Student: The target is a bacterial cytidine deaminase, with this sequence: MLEDPAAPIELINAAAAVRMRAYAPYSKFLVGAAVRADDGSVYAGCNVENSSFGLTICAERNAVAQMAAAGRRRAVEIAITTTGGHAPCGACRQVLSEFSRGLTVWLVDVDSSGKPVSADRTTLEVLLPRQFEFGESE

The starting binder is a nanobody: EVQLVESGGGLVQPGRSLTLSCAASGFTFSNALMGWYRQAPGKQRELVAAIFQDNTSYADSVKGRFTISRDNAKNSIYLQMNSLRPEDTALYYCAAYDLRRLSNEQYWGQGTQVTVSS

Co-folded model of the target and the binder:
Amino acid sequence: MLEDPAAPIELINAAAAVRMRAYAPYSKFLVGAAVRADDGSVYAGCNVENSSFGLTICAERNAVAQMAAAGRRRAVEIAITTTGGHAPCGACRQVLSEFSRGLTVWLVDVDSSGKPVSADRTTLEVLLPRQFEFGESE
Amino acid sequence: EVQLVESGGGLVQPGRSLTLSCAASGFTFSNALMGWYRQAPGKQRELVAAIFQDNTSYADSVKGRFTISRDNAKNSIYLQMNSLRPEDTALYYCAAYDLRRLSNEQYWGQGTQVTVSS
Repeated sequence: MLEDPAAPIELINAAAAVRMRAYAPYSKFLVGAAVRADDGSVYAGCNVENSSFGLTICAERNAVAQMAAAGRRRAVEIAITTTGGHAPCGACRQVLSEFSRGLTVWLVDVDSSGKPVSADRTTLEVLLPRQFEFGESE
Repeated sequence: EVQLVESGGGLVQPGRSLTLSCAASGFTFSNALMGWYRQAPGKQRELVAAIFQDNTSYADSVKGRFTISRDNAKNSIYLQMNSLRPEDTALYYCAAYDLRRLSNEQYWGQGTQVTVSS
């Protein structure tokens, strides 16, 4: 059971469930992501690897693509499930920033069975390097 | 700048063993999905083995005979090739891809030739 009472159980469970569908035969590193749009709808995605490694699409990007395909343009919350509770990669942070203002990010650690065991709350602003954002690089 | 430098190729008899090495620089090694590809004359390049952290994967044609490994202190990966067959003859390439970057860039080495022949 997650300790933070603000933890979005529905979103976290969606990210955990979709992680189990990841196609990652090369790294075996399974990632799930579930994004909530500003109308409350939820879109999920998992990482999809390719034998040509550069064609790999990350979970967060796949979740956002589902949101965009449904006609939604603004994400307000995302849960990301990994073993270890890892932060999104720099590439995914930049993609998420395109569709959000003040995105709440839940870094969810899952156990060996894929069950969520902790969730750390942060924001995209904290995760994104300052010199990367044009308006703040000075 | 990213560099991948393969070594260890050569001419060997069938049934013998060979170890390939790939030294990497210019990126965060722990974030990379790395692998060995091979290309025989007239054929397309194919993935042979991949490694990310402690996880490995292999093409069916080499499973049980080849072992990929890594040494984080040396920023290197290796391919131990046992029970070599003439059909393993190919130019072997080291490749790297940072799973956490936006870029679609996959980096390649120059290749090292393996020839398995009587």

Tutor: Every structure and every effect on binding discussed here is computed, and none is measured.

Student: What happens with F52Q and L102V together in the binder?

Tutor: Predicted binding is weaker, so the starting design remains the parent, the one we build on. There, F52 in CDR2 rests against target S27 and F29, while L102 in CDR3 only grazes target A91. The variant has no reliable pose. Losing the aromatic packing may be the cost, but the two edits can't be separated.

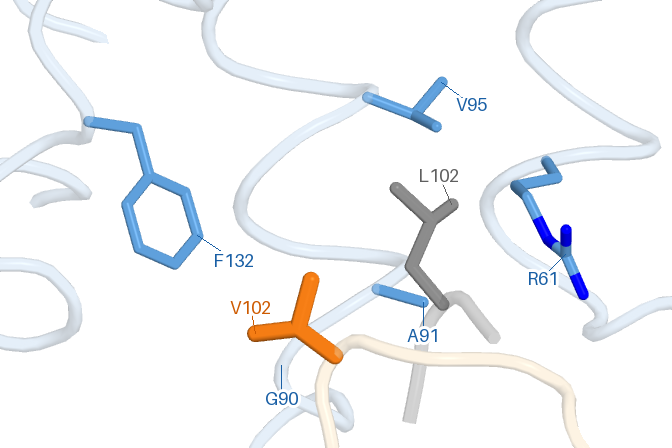
The L102V edit near target R61, G90 and A91, with the old side chain gray, the new one orange and target residues blue. Throughout, dashed lines are the polar contacts of just the one model drawn; the text follows the consensus of the predictions, so the two can differ.

Student: And Y97L, in CDR3?

Tutor: The prediction is about level, and the parent keeps Y97. The tyrosine lies against target F53 and G54. Leucine holds only F53, while binder N104 gains a hydrogen bond to the backbone of target T56, which may offset the loss.

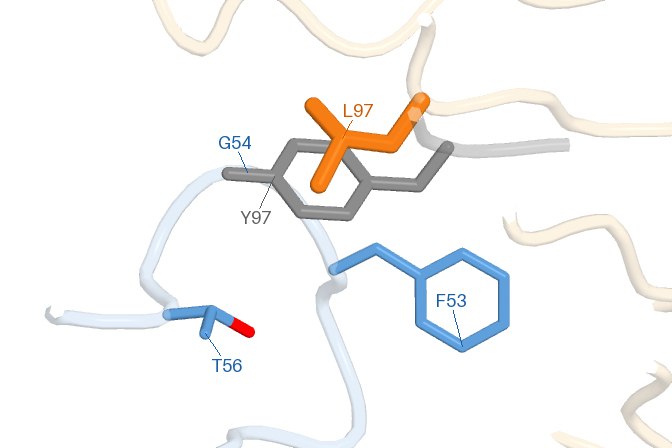
Y97L beside target F53, G54 and T56.

Student: What about A50M, in CDR2?

Tutor: It comes out far behind in the prediction and is dropped. A50 sits against the rings of target Y26 and F53, and with methionine the binder can't be placed with confidence. I infer that there is room here for a methyl group but not for a long side chain.

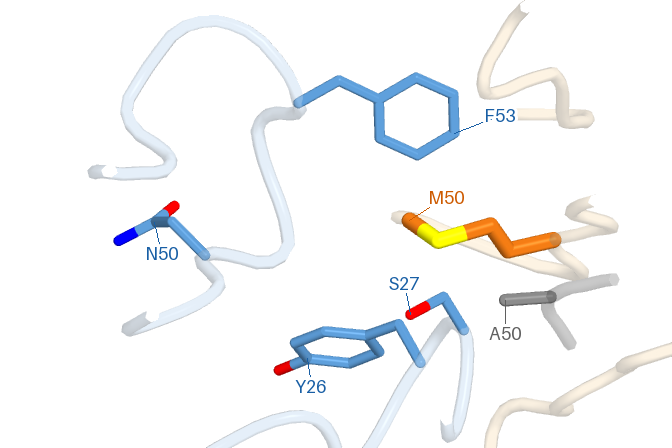
A50M with target Y26, S27, N50 and F53.

Student: How does L33D, in CDR1, fare?

Tutor: It is a poorer predicted binder, so leucine stays. L33 nestles against target Y26, S27 and F53. The variant gives no trustworthy pose, but burying a carboxylate beside aromatic rings would probably strip away its water with little in return.

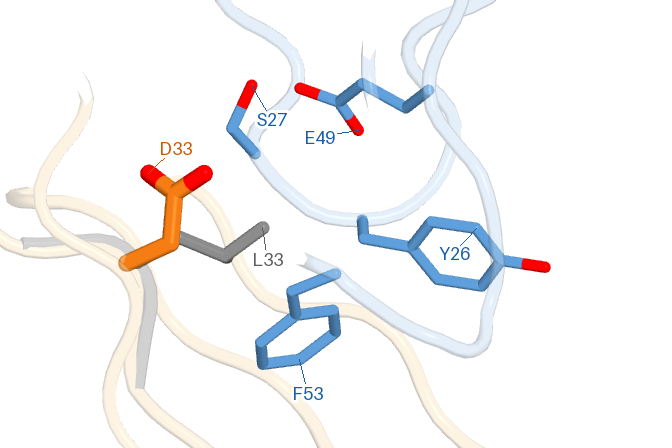
L33D, with the variant laid onto the parent's pose, near target Y26, S27, E49 and F53.

Student: What does Q106M do in CDR3?

Tutor: The modelled interaction gets stronger, and this variant becomes the parent. Glutamine touches target F53 and hydrogen-bonds to the backbone of F53 and G54. Methionine gives up those bonds and packs against both residues, while binder N104 picks up contact with target A91. A flexible, nonpolar side chain seems to suit this patch, perhaps because glutamine's bonds merely replace those it would make with water.

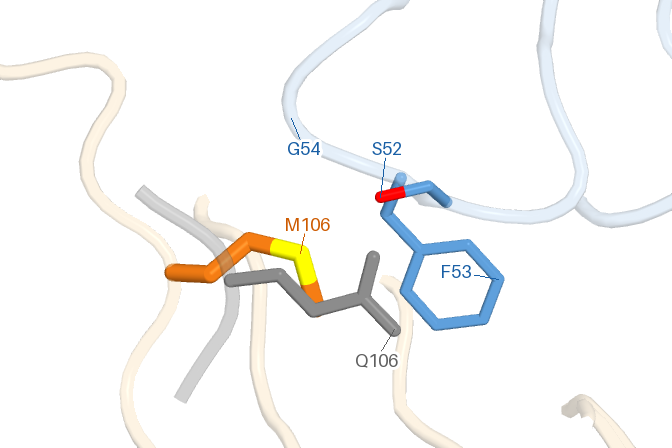
Q106M next to target S52, F53 and G54.

Student: And L102G, in the same loop?

Tutor: It comes out ahead in the prediction and is carried forward. In the parent, L102 leans on target G90; the glycine instead hydrogen-bonds through its backbone to target R61. Binder R100 and R101 form main-chain hydrogen bonds with target G90 and A91 respectively, and binder M106 reaches target S52. Binder R100 leaves target H86, and N104 leaves target A91. Having no side chain and a permissive backbone, glycine plausibly lets the loop settle against the target's main chain.

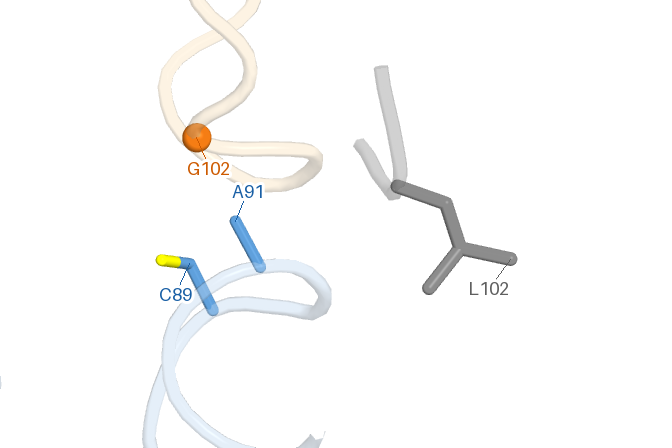
L102G, with the old binder laid onto the new pose, near target C89 and A91.

Student: What if L99M and R101D are made together?

Tutor: Predicted binding is stronger, and both edits join the parent. L99 only brushes target S27 and C89, whereas methionine settles against S27 and F29. Binder D101 keeps the backbone bond to target A91 and adds one to G90. Methionine often pairs well with an aromatic ring, though this variant alone can't tell us which edit matters.

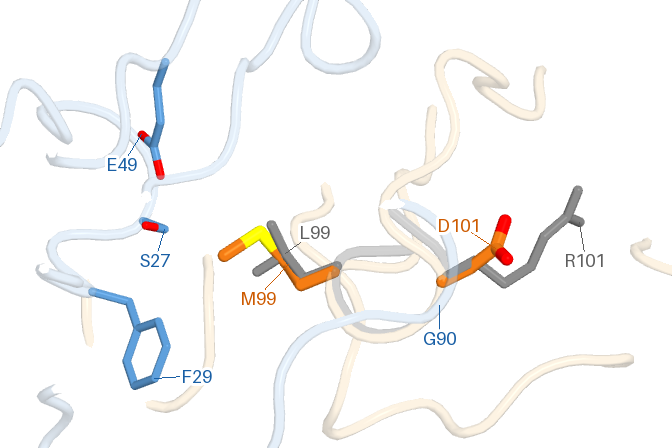
R101D and L99M with target S27, F29, E49 and G90.

Student: How about G35M, in CDR1?

Tutor: That scores below the parent in the prediction, so glycine stays. G35 hardly reaches target F53. Methionine does pack there, as does binder M99, and binder S57 bonds to the backbone of target Y26. But binder Y37 and L47 lose their contact with F53, and L33 loses target Y26. The added bulk appears to displace neighbours that already hold those rings.

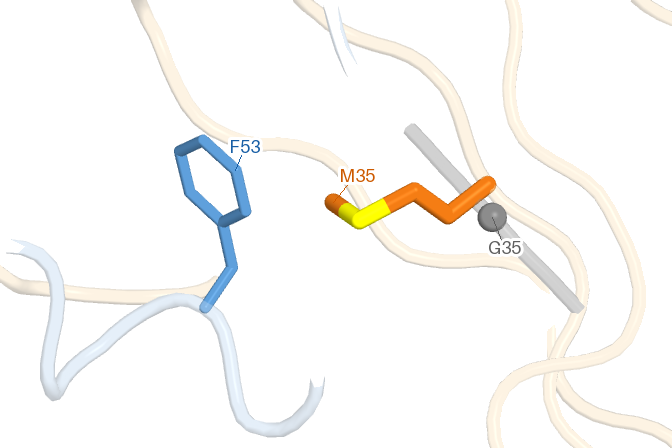
G35M beside target F53.

Student: What comes of S103L with M106S?

Tutor: The modelled interaction gets weaker, and neither edit is kept. Binder position 103 makes only glancing contact either way. S106 hydrogen-bonds to the backbone of target G54 but gives up methionine's packing across S52, F53 and G54, and binder D101 loses its bond to target G90. The lost packing is a likely cause, although it isn't isolated here.

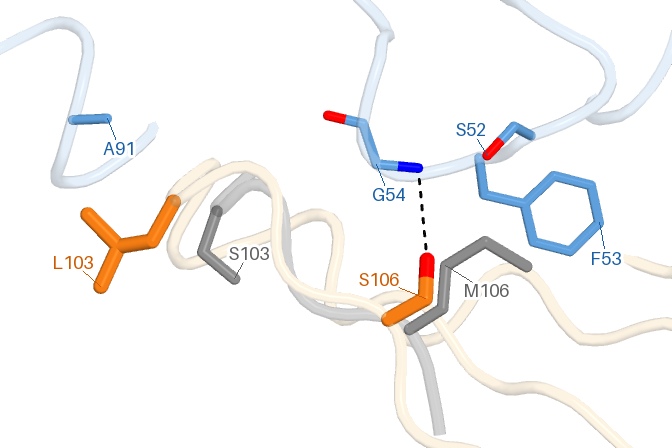
M106S and S103L near target S52, F53, G54 and A91.

Student: And D101R, which puts the arginine back?

Tutor: Predicted binding is essentially unchanged, and the parent retains D101. Either residue bonds to target G90 and A91 through its backbone, which may be why reversing the charge matters so little. It also suggests that L99M supplies most of the gain in the earlier pair.

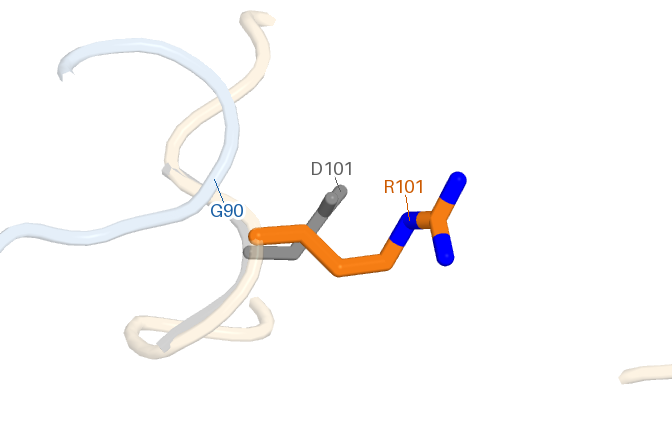
D101R next to target G90.

Student: What about G102L together with S103W?

Tutor: The pair comes out behind in the prediction and is set aside. L102 touches target G90 and makes a backbone bond with A91, replacing glycine's bond to target R61. W103 reaches target Q94, and binder Y37 bonds to the backbone of target F53. However, binder R100 loses its bond to G90, D101 loses its bond to A91, and M106 leaves target S52. The new contacts apparently don't repay the disturbance to the loop, and either edit could be responsible.

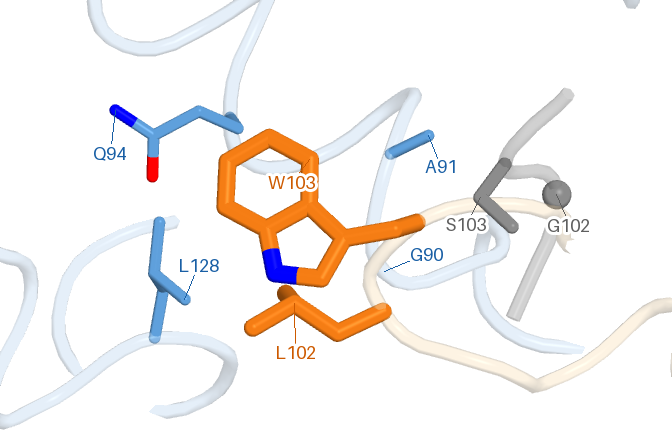
G102L and S103W, with the old binder laid onto the new pose, near target G90, A91, Q94 and L128.

Student: How does S57R do in CDR2?

Tutor: It makes a poorer predicted binder, so serine stays. S57 just skims target P25, Y26 and K28. Arginine packs against Y26, but binder T56 loses its backbone bond to K28, and binder D101 loses its bonds to target G90 and A91. Accommodating the long side chain may shift the whole binder.

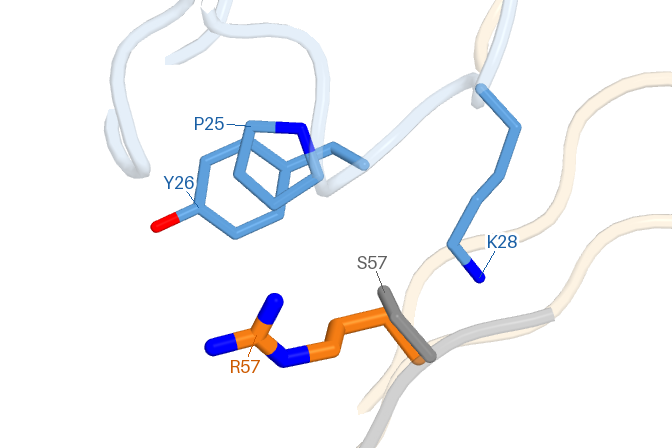
S57R with target P25, Y26 and K28.

Student: And Y97I?

Tutor: Predicted binding is weaker, and tyrosine is retained. Like leucine earlier, isoleucine keeps target F53 and loses G54. Binder N104 now touches G54 and bonds to its backbone, while binder M106 loses target S52. Since leucine comes out level, losing G54 can't be the whole explanation. Isoleucine's branching near the backbone may matter, but the two variants also have different parents.

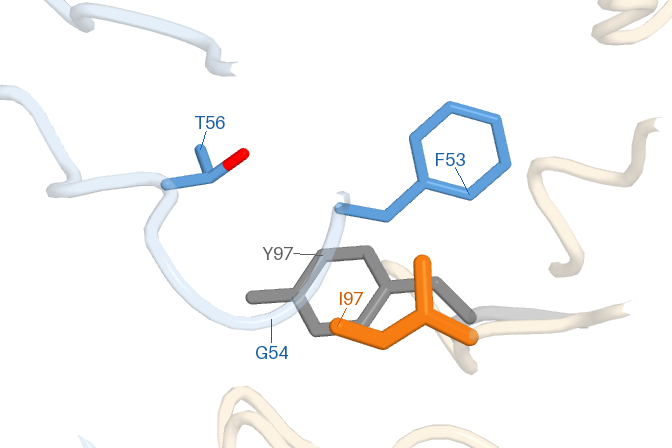
Y97I beside target F53, G54 and T56.

Student: What does M106L do?

Tutor: In the prediction it scores below the parent, which keeps methionine. Leucine still covers target S52 and F53 but no longer G54. Being nonpolar seems insufficient here, and methionine's longer, unbranched chain probably follows this surface more closely.

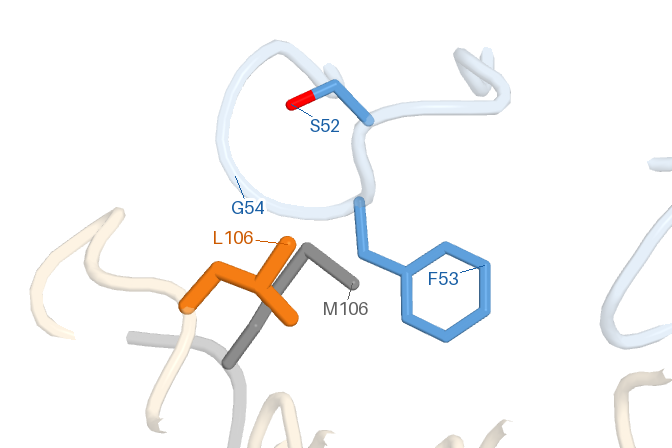
M106L next to target S52, F53 and G54.

Student: What about T56W, in the binder's CDR2?

Tutor: The modelled interaction gets weaker, so threonine stays. Both residues make the same backbone bond to target K28. Elsewhere, binder Y37 gains a bond to the backbone of target F53 and N104 touches target A91, but binder R100, D101 and G102 lose their bonds to target G90, A91 and R61 respectively. The local contacts don't explain that distant change.

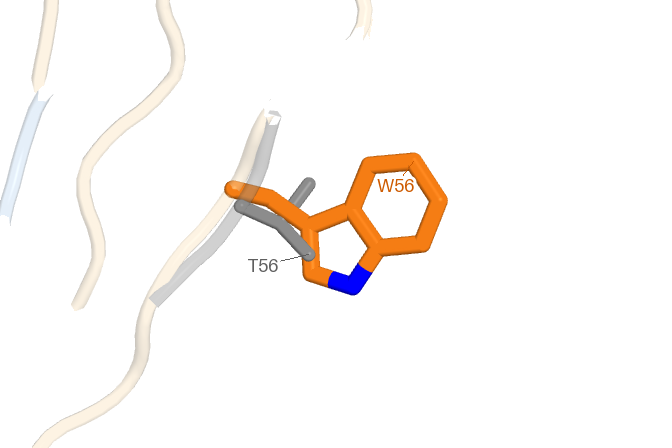
The binder's T56W edit, with no target residue close enough to be drawn.

Student: And M99L combined with R100W?

Tutor: That variant comes out behind in the prediction and isn't adopted. Leucine trades methionine's packing on target S27 and F29 for a faint touch on S27 and C89. R100 has a backbone bond to target G90 but sits near the like charge of target R93; tryptophan removes that pairing and lies against target F29 and H86 instead. Meanwhile, binder D101 loses its bond to target A91, and G102 its bond to target R61. Those losses seem to outweigh the new packing, though the blame can't be divided between the edits.

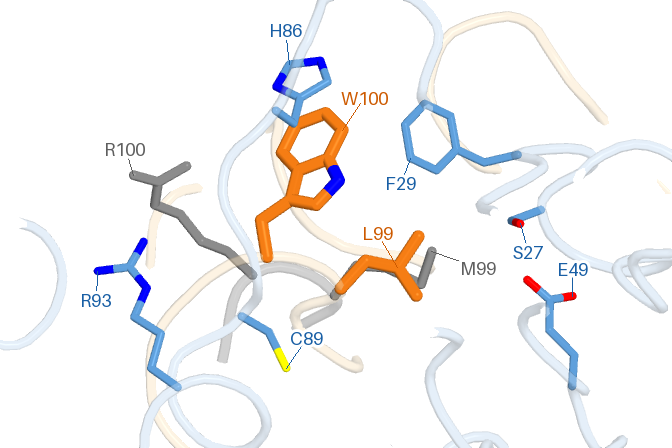
R100W and M99L near target S27, F29, H86, C89 and R93.

Student: Which design is best overall?

Tutor: The parent carrying L99M, R101D, L102G and Q106M. It is a far better predicted binder than the start, with moderate confidence in its modelled interface. Its sequence is: EVQLVESGGGLVQPGRSLTLSCAASGFTFSNALMGWYRQAPGKQRELVAAIFQDNTSYADSVKGRFTISRDNAKNSIYLQMNSLRPEDTALYYCAAYDMRDGSNEMYWGQGTQVTVSS

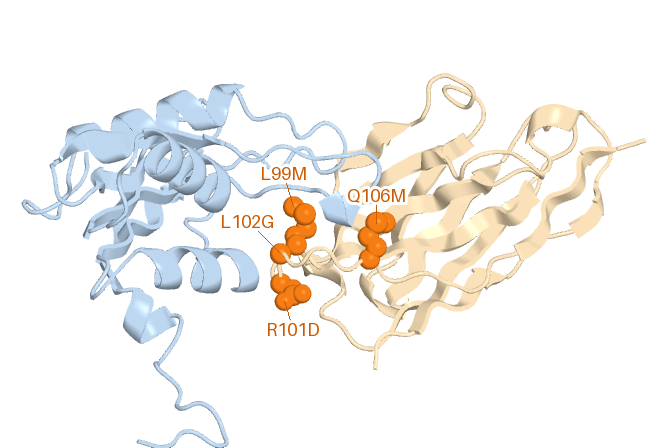
The whole final complex, with the target pale blue, the binder pale orange and the side chains that differ from the start as orange spheres.

Student: So what does this target want from a binder?

Tutor: The predictions favor a close-fitting, largely nonpolar surface around target Y26 and F53. Binder L33, L47 and A50 touch both rings, while Y37, Y97 and M106 add to the packing on F53, and Y37 also bonds to the backbone of target S51. Among the residues tried, the binder does best with leucine at 33, small residues at 35 and 50, and methionine at 106. Tyrosine suits 97, where leucine is level in the starting design.

Along target S27, K28 and F29, the favored design packs with binder F52 and M99 and hydrogen-bonds through N55 and the backbone of T56. At target R61, G90 and A91, it relies on the main chain of binder residues 100 to 102, with glycine preferred at 102 and either aspartate or arginine accepted at 101.

The predictions argue against a negative charge at 33, added bulk at 35, 50, 56, 57 or 102, isoleucine at 97 and leucine at 106. Here a new side-chain contact tends not to pay when it displaces the packing around the target's rings or the backbone bonds of CDR3.